# Shaping a nanobody against a bacterial STAS/SEC14 domain-containing protein

The target was a bacterial STAS/SEC14 domain-containing protein: MTIHKLSFGEITILKPNLAEVIIGSHIEMDLQMVSEYHEFLLTHLDHPFNLLINKIHQYSYTFEAQQHLGTLPQINSMAVVAYNSVTENSTNSLIAIPRAMPWNIQLFKERKTALDWLESIAL

The binder began as this nanobody: QVQLQESGGGLVQAGGSLRLSCTYSGQISRIYGMGWFRQAPGKERETVATIGRLYGITQYADAVKGRFTISRDNAKDTVYLEMNSLKPEDTAVYYCASMEFRGSRIEYTNWGQGTQVTVSS

The site centred on the target's helical stretch from Leu31 to His44, along with His68 and a strand carrying His4 to Leu6. Numbering is sequential along each chain and follows no antibody scheme. Every structure and every shift in binding was computed, and none was measured. In each trial, a script mutated the best binder so far, which I'll call the current lead.

## 1. Tyr55→Asn + Gly103→Met

In the binder's CDR2 loop, Tyr55 lay against target Leu31, Ser35 and His68 and hydrogen-bonded to His38. In CDR3, Gly103 made a backbone hydrogen bond to target His44. My reading of the prediction was that replacing both greatly weakened binding. No reliable complex emerged. Asparagine was perhaps too short to replace the ring, though either mutation could have been responsible.

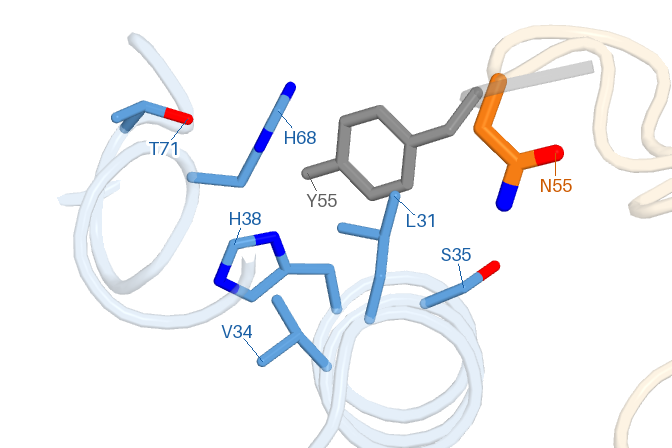
Tyr55→Asn overlaid on the earlier pose, with the old side chain gray, the new one orange, and target residues including His38 and His68 blue. These views use one predicted model apiece and draw its polar contacts as dashes; some don't hold up in repeat predictions, and the text doesn't count them.

## 2. Leu54→Ser + Ser104→Gly

Binder Leu54 touched target His38, Glu39 and Leu42, with a backbone hydrogen bond to Glu39, while binder Ser104 hydrogen-bonded to target His4. With these mutations, engagement was expected to be severely impaired. The binder had no convincing placement, possibly because both side chains had been trimmed. The starting design remained the current lead.

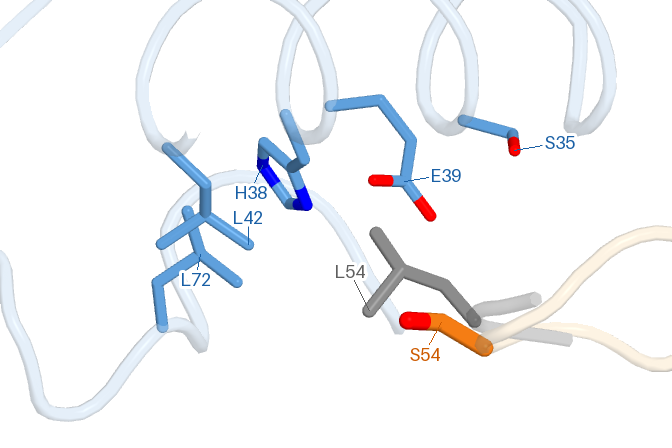
Leu54→Ser overlaid on the earlier pose, beside target His38, Glu39 and Leu42.

## 3. Ser29→Pro + Gly52→Ile

Neither Ser29 in CDR1 nor Gly52 in CDR2 consistently touched the target. On this pair, note that predicted affinity improved greatly, and both mutations were carried forward. Pro29 made no lasting contact and Ile52 only grazed target Ser35, but binder Leu54 now rested on that serine too. Both replacements restrict the backbone, so they may have steadied their loops, though their contributions were not separated.

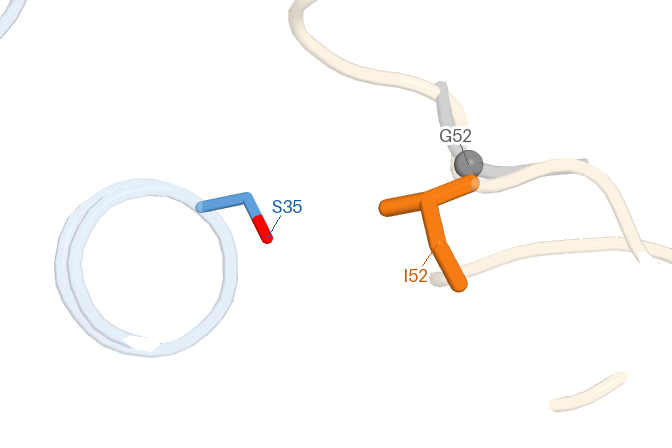
Gly52→Ile beside target Ser35.

## 4. Arg30→Tyr + Tyr55→Ser

In the current lead, CDR1's Arg30 lay along target Glu39, Leu42 and Thr43, and Tyr55 kept its packing and its bond to target His38. My computed verdict on the two mutations was much weaker binding. No dependable arrangement was found. Serine has a hydroxyl but lacks tyrosine's reach, and losing a positive charge near Glu39 may also have hurt.

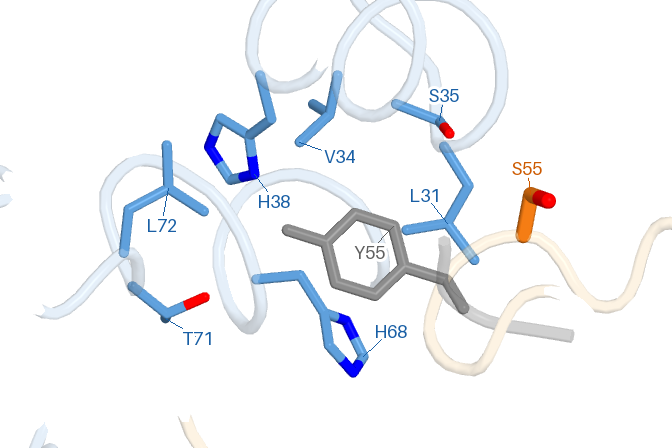
Tyr55→Ser among target Leu31, Ser35, His38 and His68.

## 5. Arg30→Leu + Tyr55→Gln

The same binder residues changed here, the arginine beside target Glu39 and the tyrosine bonded to target His38. Once the binder took on this pair, its modelled engagement fell sharply, and its position became uncertain. Glutamine can hydrogen-bond but offers no aromatic face, and leucine carries no charge. Either shortfall could have mattered.

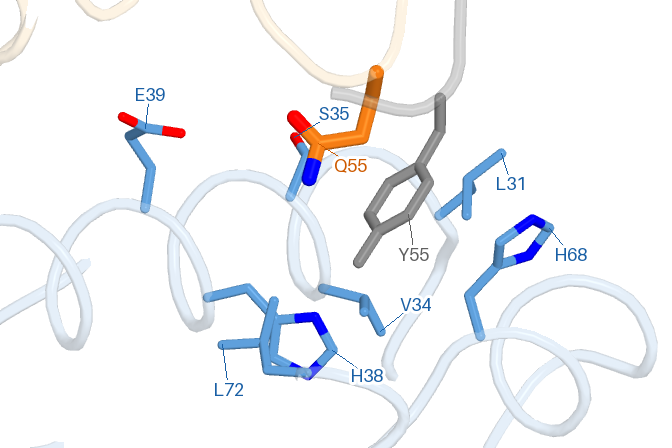
Tyr55→Gln overlaid on the earlier pose, near target Leu31, His38 and His68.

## 6. Ile106→Leu

Ile106, in CDR3, leaned on target Glu36. The thing to note for leucine was better predicted affinity, so it joined the current lead. Leu106 still met Glu36, binder Ile52 gained contact with target Gln32, and binder Ser104 lost a hydrogen bond to the backbone of target Lys5. Moving the side chain's branch point perhaps let the binder settle more comfortably.

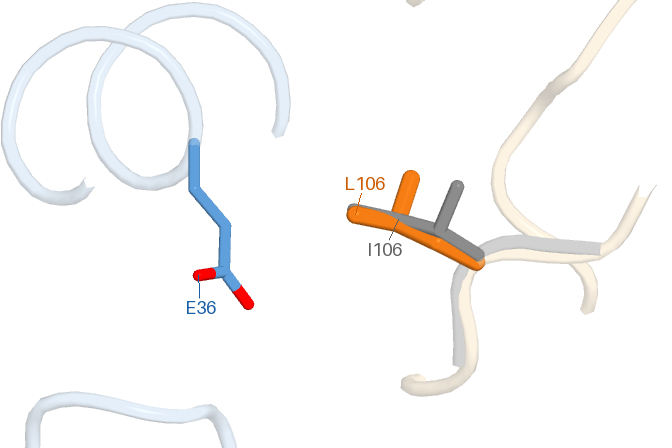
Ile106→Leu beside target Glu36.

## 7. Ile52→Asp + Tyr55→Phe

Binder Ile52 now touched target Gln32, while Tyr55 still bonded to target His38. My expectation from the modelling was that these mutations weakened binding greatly. They yielded no credible complex. One put a charge at a packing position and the other removed a hydroxyl, and this trial alone could not divide the blame.

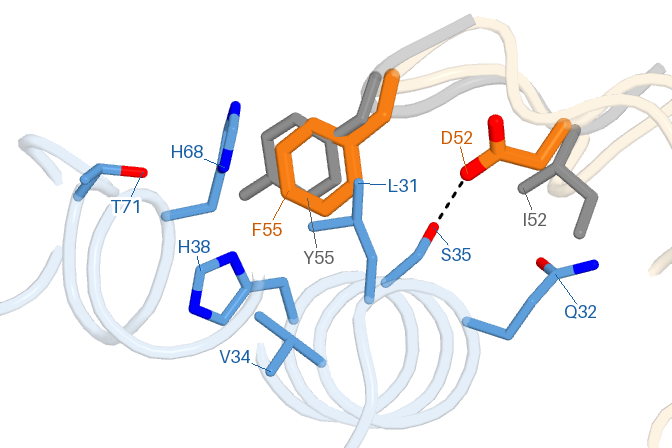
Ile52→Asp + Tyr55→Phe near target Gln32, Ser35 and His38.

## 8. Tyr55→Phe

Here the tyrosine changed alone, keeping the ring that had met target Leu31, Ser35 and His68. With phenylalanine, engagement was predicted to be badly impaired, and the binder could not be placed reliably. Only the hydroxyl had gone, so I inferred that its bond to target His38 was central. That would also fit every earlier replacement of Tyr55.

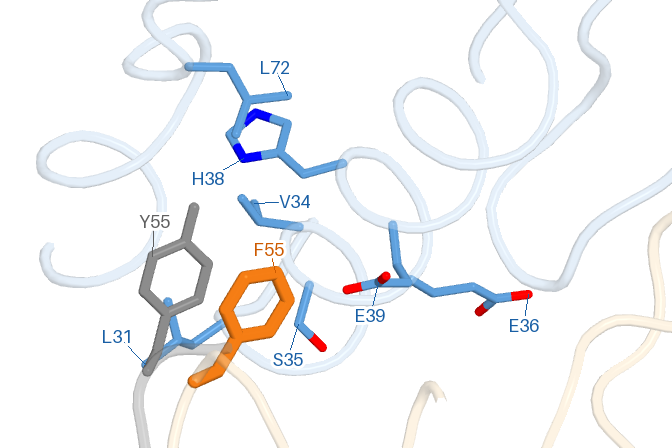
Tyr55→Phe overlaid on the earlier pose, near target Leu31, Ser35 and His38.

## 9. Leu54→Pro

Binder Leu54 sat against target Ser35, His38 and Glu39. As for proline, it lowered computed affinity steeply, leaving no trustworthy contacts to inspect. Its compact ring probably could not cover the same stretch of helix, and it may have bent CDR2 right beside Tyr55.

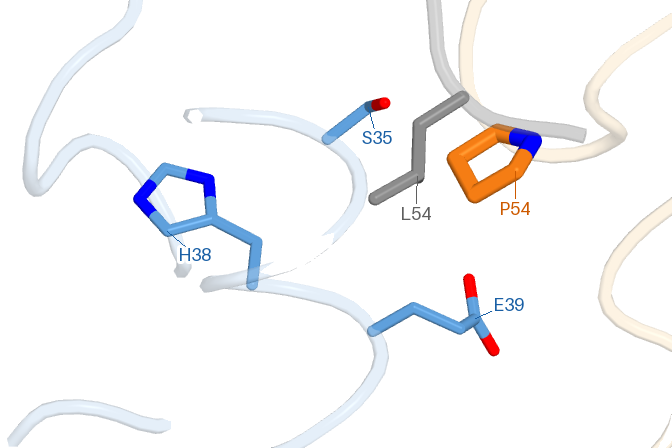
Leu54→Pro overlaid on the earlier pose, beside target Ser35, His38 and Glu39.

## 10. Gly103→Arg

Binder Gly103 reached target His44 through a backbone hydrogen bond. My reading was that arginine weakened predicted binding, though less drastically than the earlier losses. The backbone bond survived, the long side chain found no new partner, and binder Ile52 lost target Gln32. The added bulk may have nudged the binder while offering nothing in return.

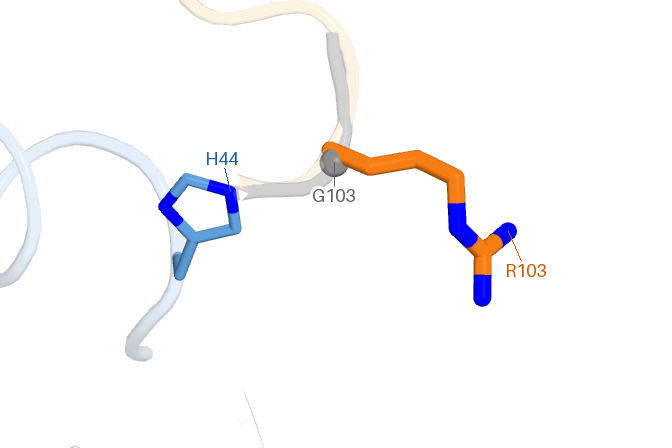
Gly103→Arg beside target His44.

## 11. Ile52→Thr + Ser104→Thr

Binder Ile52 rested on target Gln32, and Ser104 touched and hydrogen-bonded to target His4. Given two threonines, the binder was expected to engage far less well. Thr52 merely brushed target Ser35. Thr104 touched target His4 and Lys5, trading the His4 bond for one to the Lys5 backbone. Binder Arg30 also lost its packing against Glu39 and Leu42, and binder Tyr32 its bond to Ser35, suggesting a disturbance that spread to CDR1.

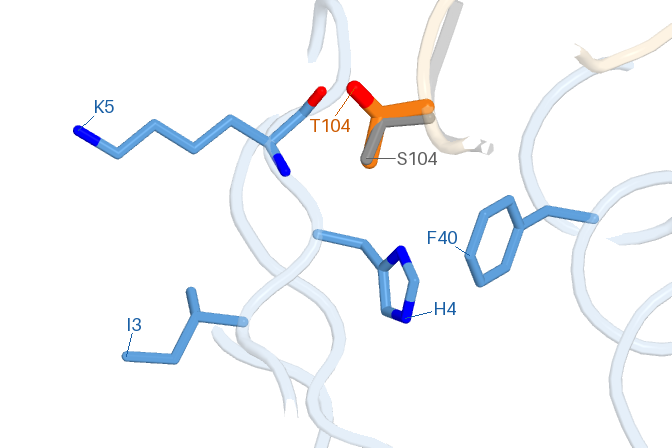
Ser104→Thr near target Ile3, His4, Lys5 and Phe40.

## 12. Ser104→Asn + Leu106→Ile

This trial changed the serine bonded to target His4 and restored isoleucine beside target Glu36. Note the large drop in predicted affinity. Asn104 still touched His4 but bonded to the target's Lys5 backbone instead. Ile106 kept Glu36, while binder Arg30 and Ile52 lost their packing against Glu39 and Gln32, respectively. Undoing trial 6 probably contributed, and again the Lys5 bond seemed a poor exchange.

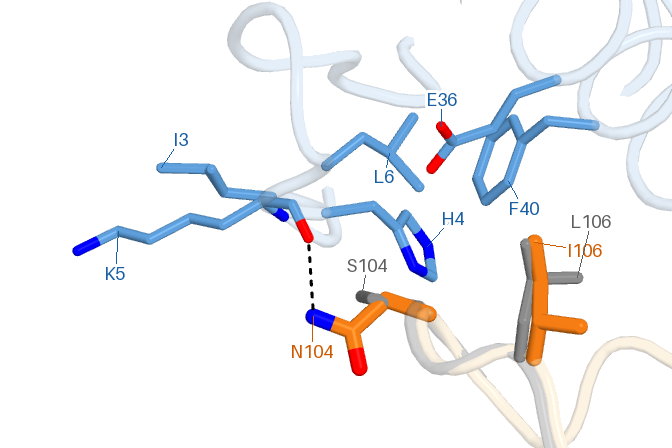
Ser104→Asn + Leu106→Ile near target His4, Lys5 and Glu36.

## 13. Leu54→Ile

Binder Leu54, nestled against target Ser35, His38 and Glu39, was swapped for its isomer. My conclusion from the computation was that binding weakened greatly. No well-defined complex remained. Since hydrophobicity was conserved, shape was the likely issue: serine, proline and isoleucine all lack leucine's fork away from the backbone.

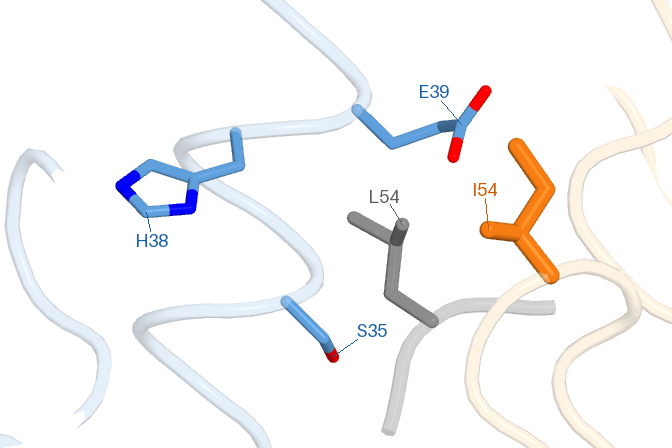
Leu54→Ile overlaid on the earlier pose, beside target Ser35, His38 and Glu39.

## 14. Arg30→Tyr + Ser104→Thr

Binder Arg30 formed a salt bridge with target Glu39 and touched Leu42 and Thr43, while binder Ser104 bonded to target His4. With both replaced, modelled engagement was heavily impaired, and the binding geometry was unresolved. Tyrosine could not supply that salt bridge, a plausible cost, but neither mutation had been tested alone.

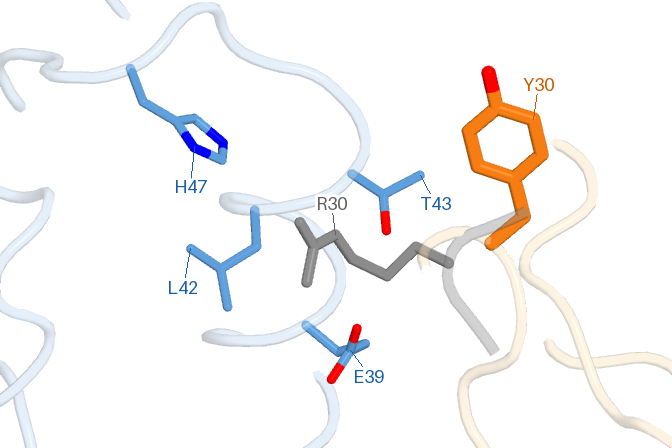
Arg30→Tyr overlaid on the earlier pose, near target Glu39, Leu42 and Thr43.

## 15. Tyr32→Glu + Arg53→Lys

Binder Tyr32 hydrogen-bonded to target Ser35 and lay over Glu36 and Glu39. Binder Arg53 made a salt bridge to that same Glu39. Regarding this pair, computed affinity was far lower, with no reliable placement. I suspected repulsion, since a glutamate had replaced a ring facing two target glutamates. The current lead was still that of trial 6.

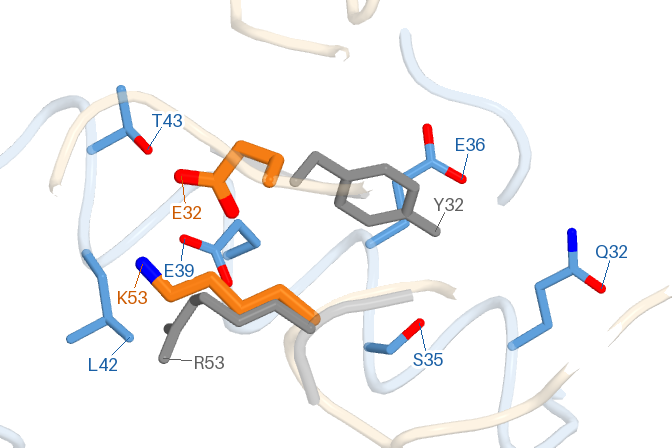
Tyr32→Glu + Arg53→Lys overlaid on the earlier pose, near target Ser35, Glu36 and Glu39.

## 16. Arg53→Lys + Glu100→Arg

Again the arginine bridging to target Glu39 changed, now alongside CDR3's Glu100, which had no persistent target contact. My reading of this prediction was stronger binding, and both mutations entered the current lead. Neither new residue held a steady contact, but binder Tyr32 gained packing against target Ser35. A more positive binder may have suited this acidic helix from a distance, although neither mutation was isolated. The Arg53 bridge was dispensable here, pointing to Tyr32→Glu as the likelier problem in trial 15.

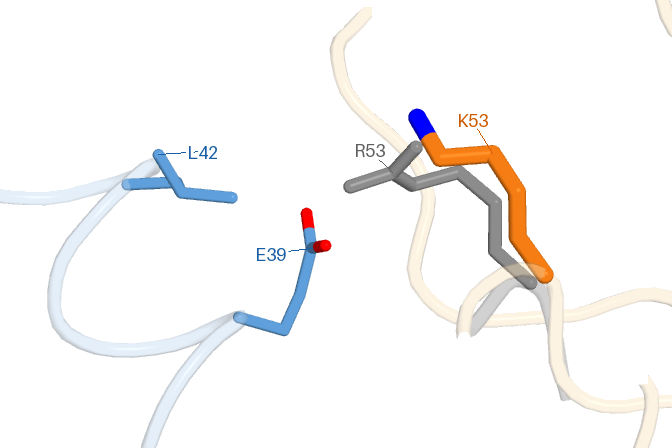
Arg53→Lys near target Glu39 and Leu42.

## 17. Tyr32→Arg + Phe101→His

Binder Tyr32 covered target Ser35, Glu36 and Glu39, and CDR3's Phe101 sat among target Leu6, Glu39, Phe40 and His44. When the binder took on these mutations, predicted engagement suffered greatly. No convincing complex formed. Histidine probably suited the partly hydrophobic patch less well, and with both charges now unsuccessful at position 32, the tyrosine's ring and hydroxyl may have mattered more than charge.

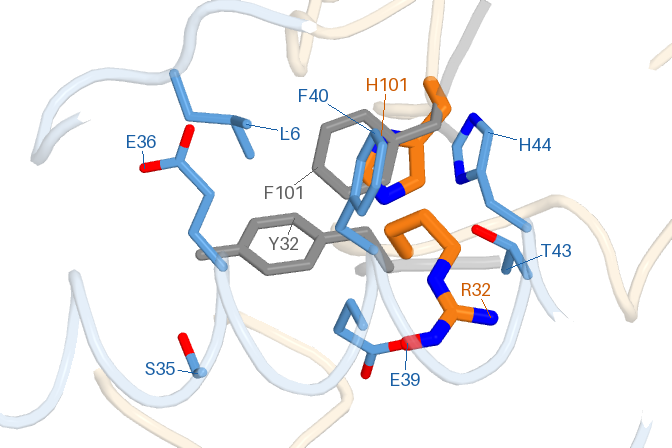
Tyr32→Arg + Phe101→His near target Leu6, Ser35, Glu39 and Phe40.

## 18. Ile52→Ser + Gly103→Leu

Binder Ile52 met target Gln32, and Gly103 bonded through its backbone to target His44. On these mutations, note a large loss of predicted affinity. Leu103 kept the backbone bond, but Ser52 only skimmed target Ser35, which lost both its hydrogen bond to binder Tyr32 and its contact with Leu54. Like the other polar replacements at position 52, serine may have removed support for the neighbouring loops, though bulk at 103 could also have hurt.

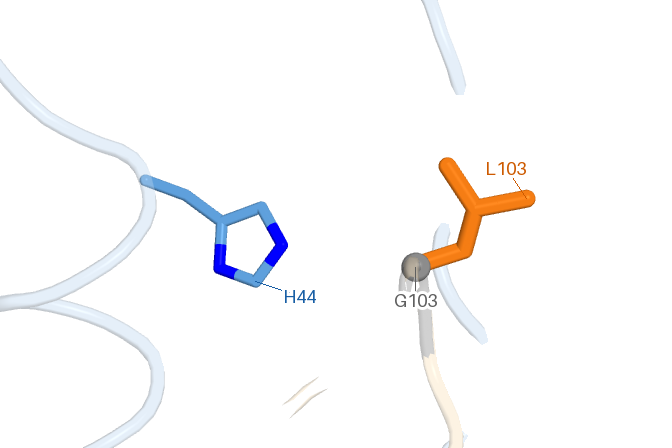
Gly103→Leu beside target His44.

## The resulting design and what the target wanted

The best design came from trial 16, carried Ser29→Pro + Gly52→Ile + Arg53→Lys + Glu100→Arg + Ile106→Leu, and was predicted to bind far better than the starting nanobody, through a confidently modelled interface.

Its sequence was: QVQLQESGGGLVQAGGSLRLSCTYSGQIPRIYGMGWFRQAPGKERETVATIIKLYGITQYADAVKGRFTISRDNAKDTVYLEMNSLKPEDTAVYYCASMRFRGSRLEYTNWGQGTQVTVSS

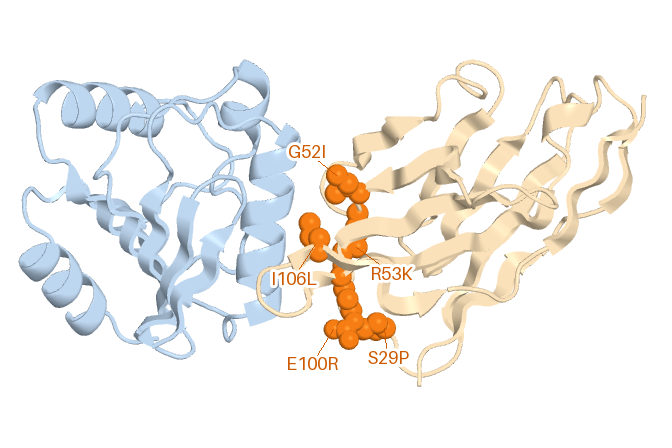
The whole final complex, with the target pale blue, the binder pale orange, and side chains that differ from the start as orange spheres.

What, then, did the predictions favor? At the core, they favored binder Tyr55, hydroxyl included, for target His38, and leucine's particular shape at 54. Single mutations supported both, along with glycine over arginine at 103 and leucine over isoleucine at 106. Paired mutations suggested, less firmly, arginine at 30 for target Glu39, tyrosine at 32 for Ser35, isoleucine at 52 for Gln32, phenylalanine at 101 for Leu6 and Phe40, and serine at 104 for His4. Binder Ile57 and Gln59 also met target Gln32 but were never varied.

The predictions disfavored replacing those aromatic residues, putting polar side chains at 52, and enlarging 103 or 104. They favored leaving the central contacts intact and adjusting loop shape and charge around them.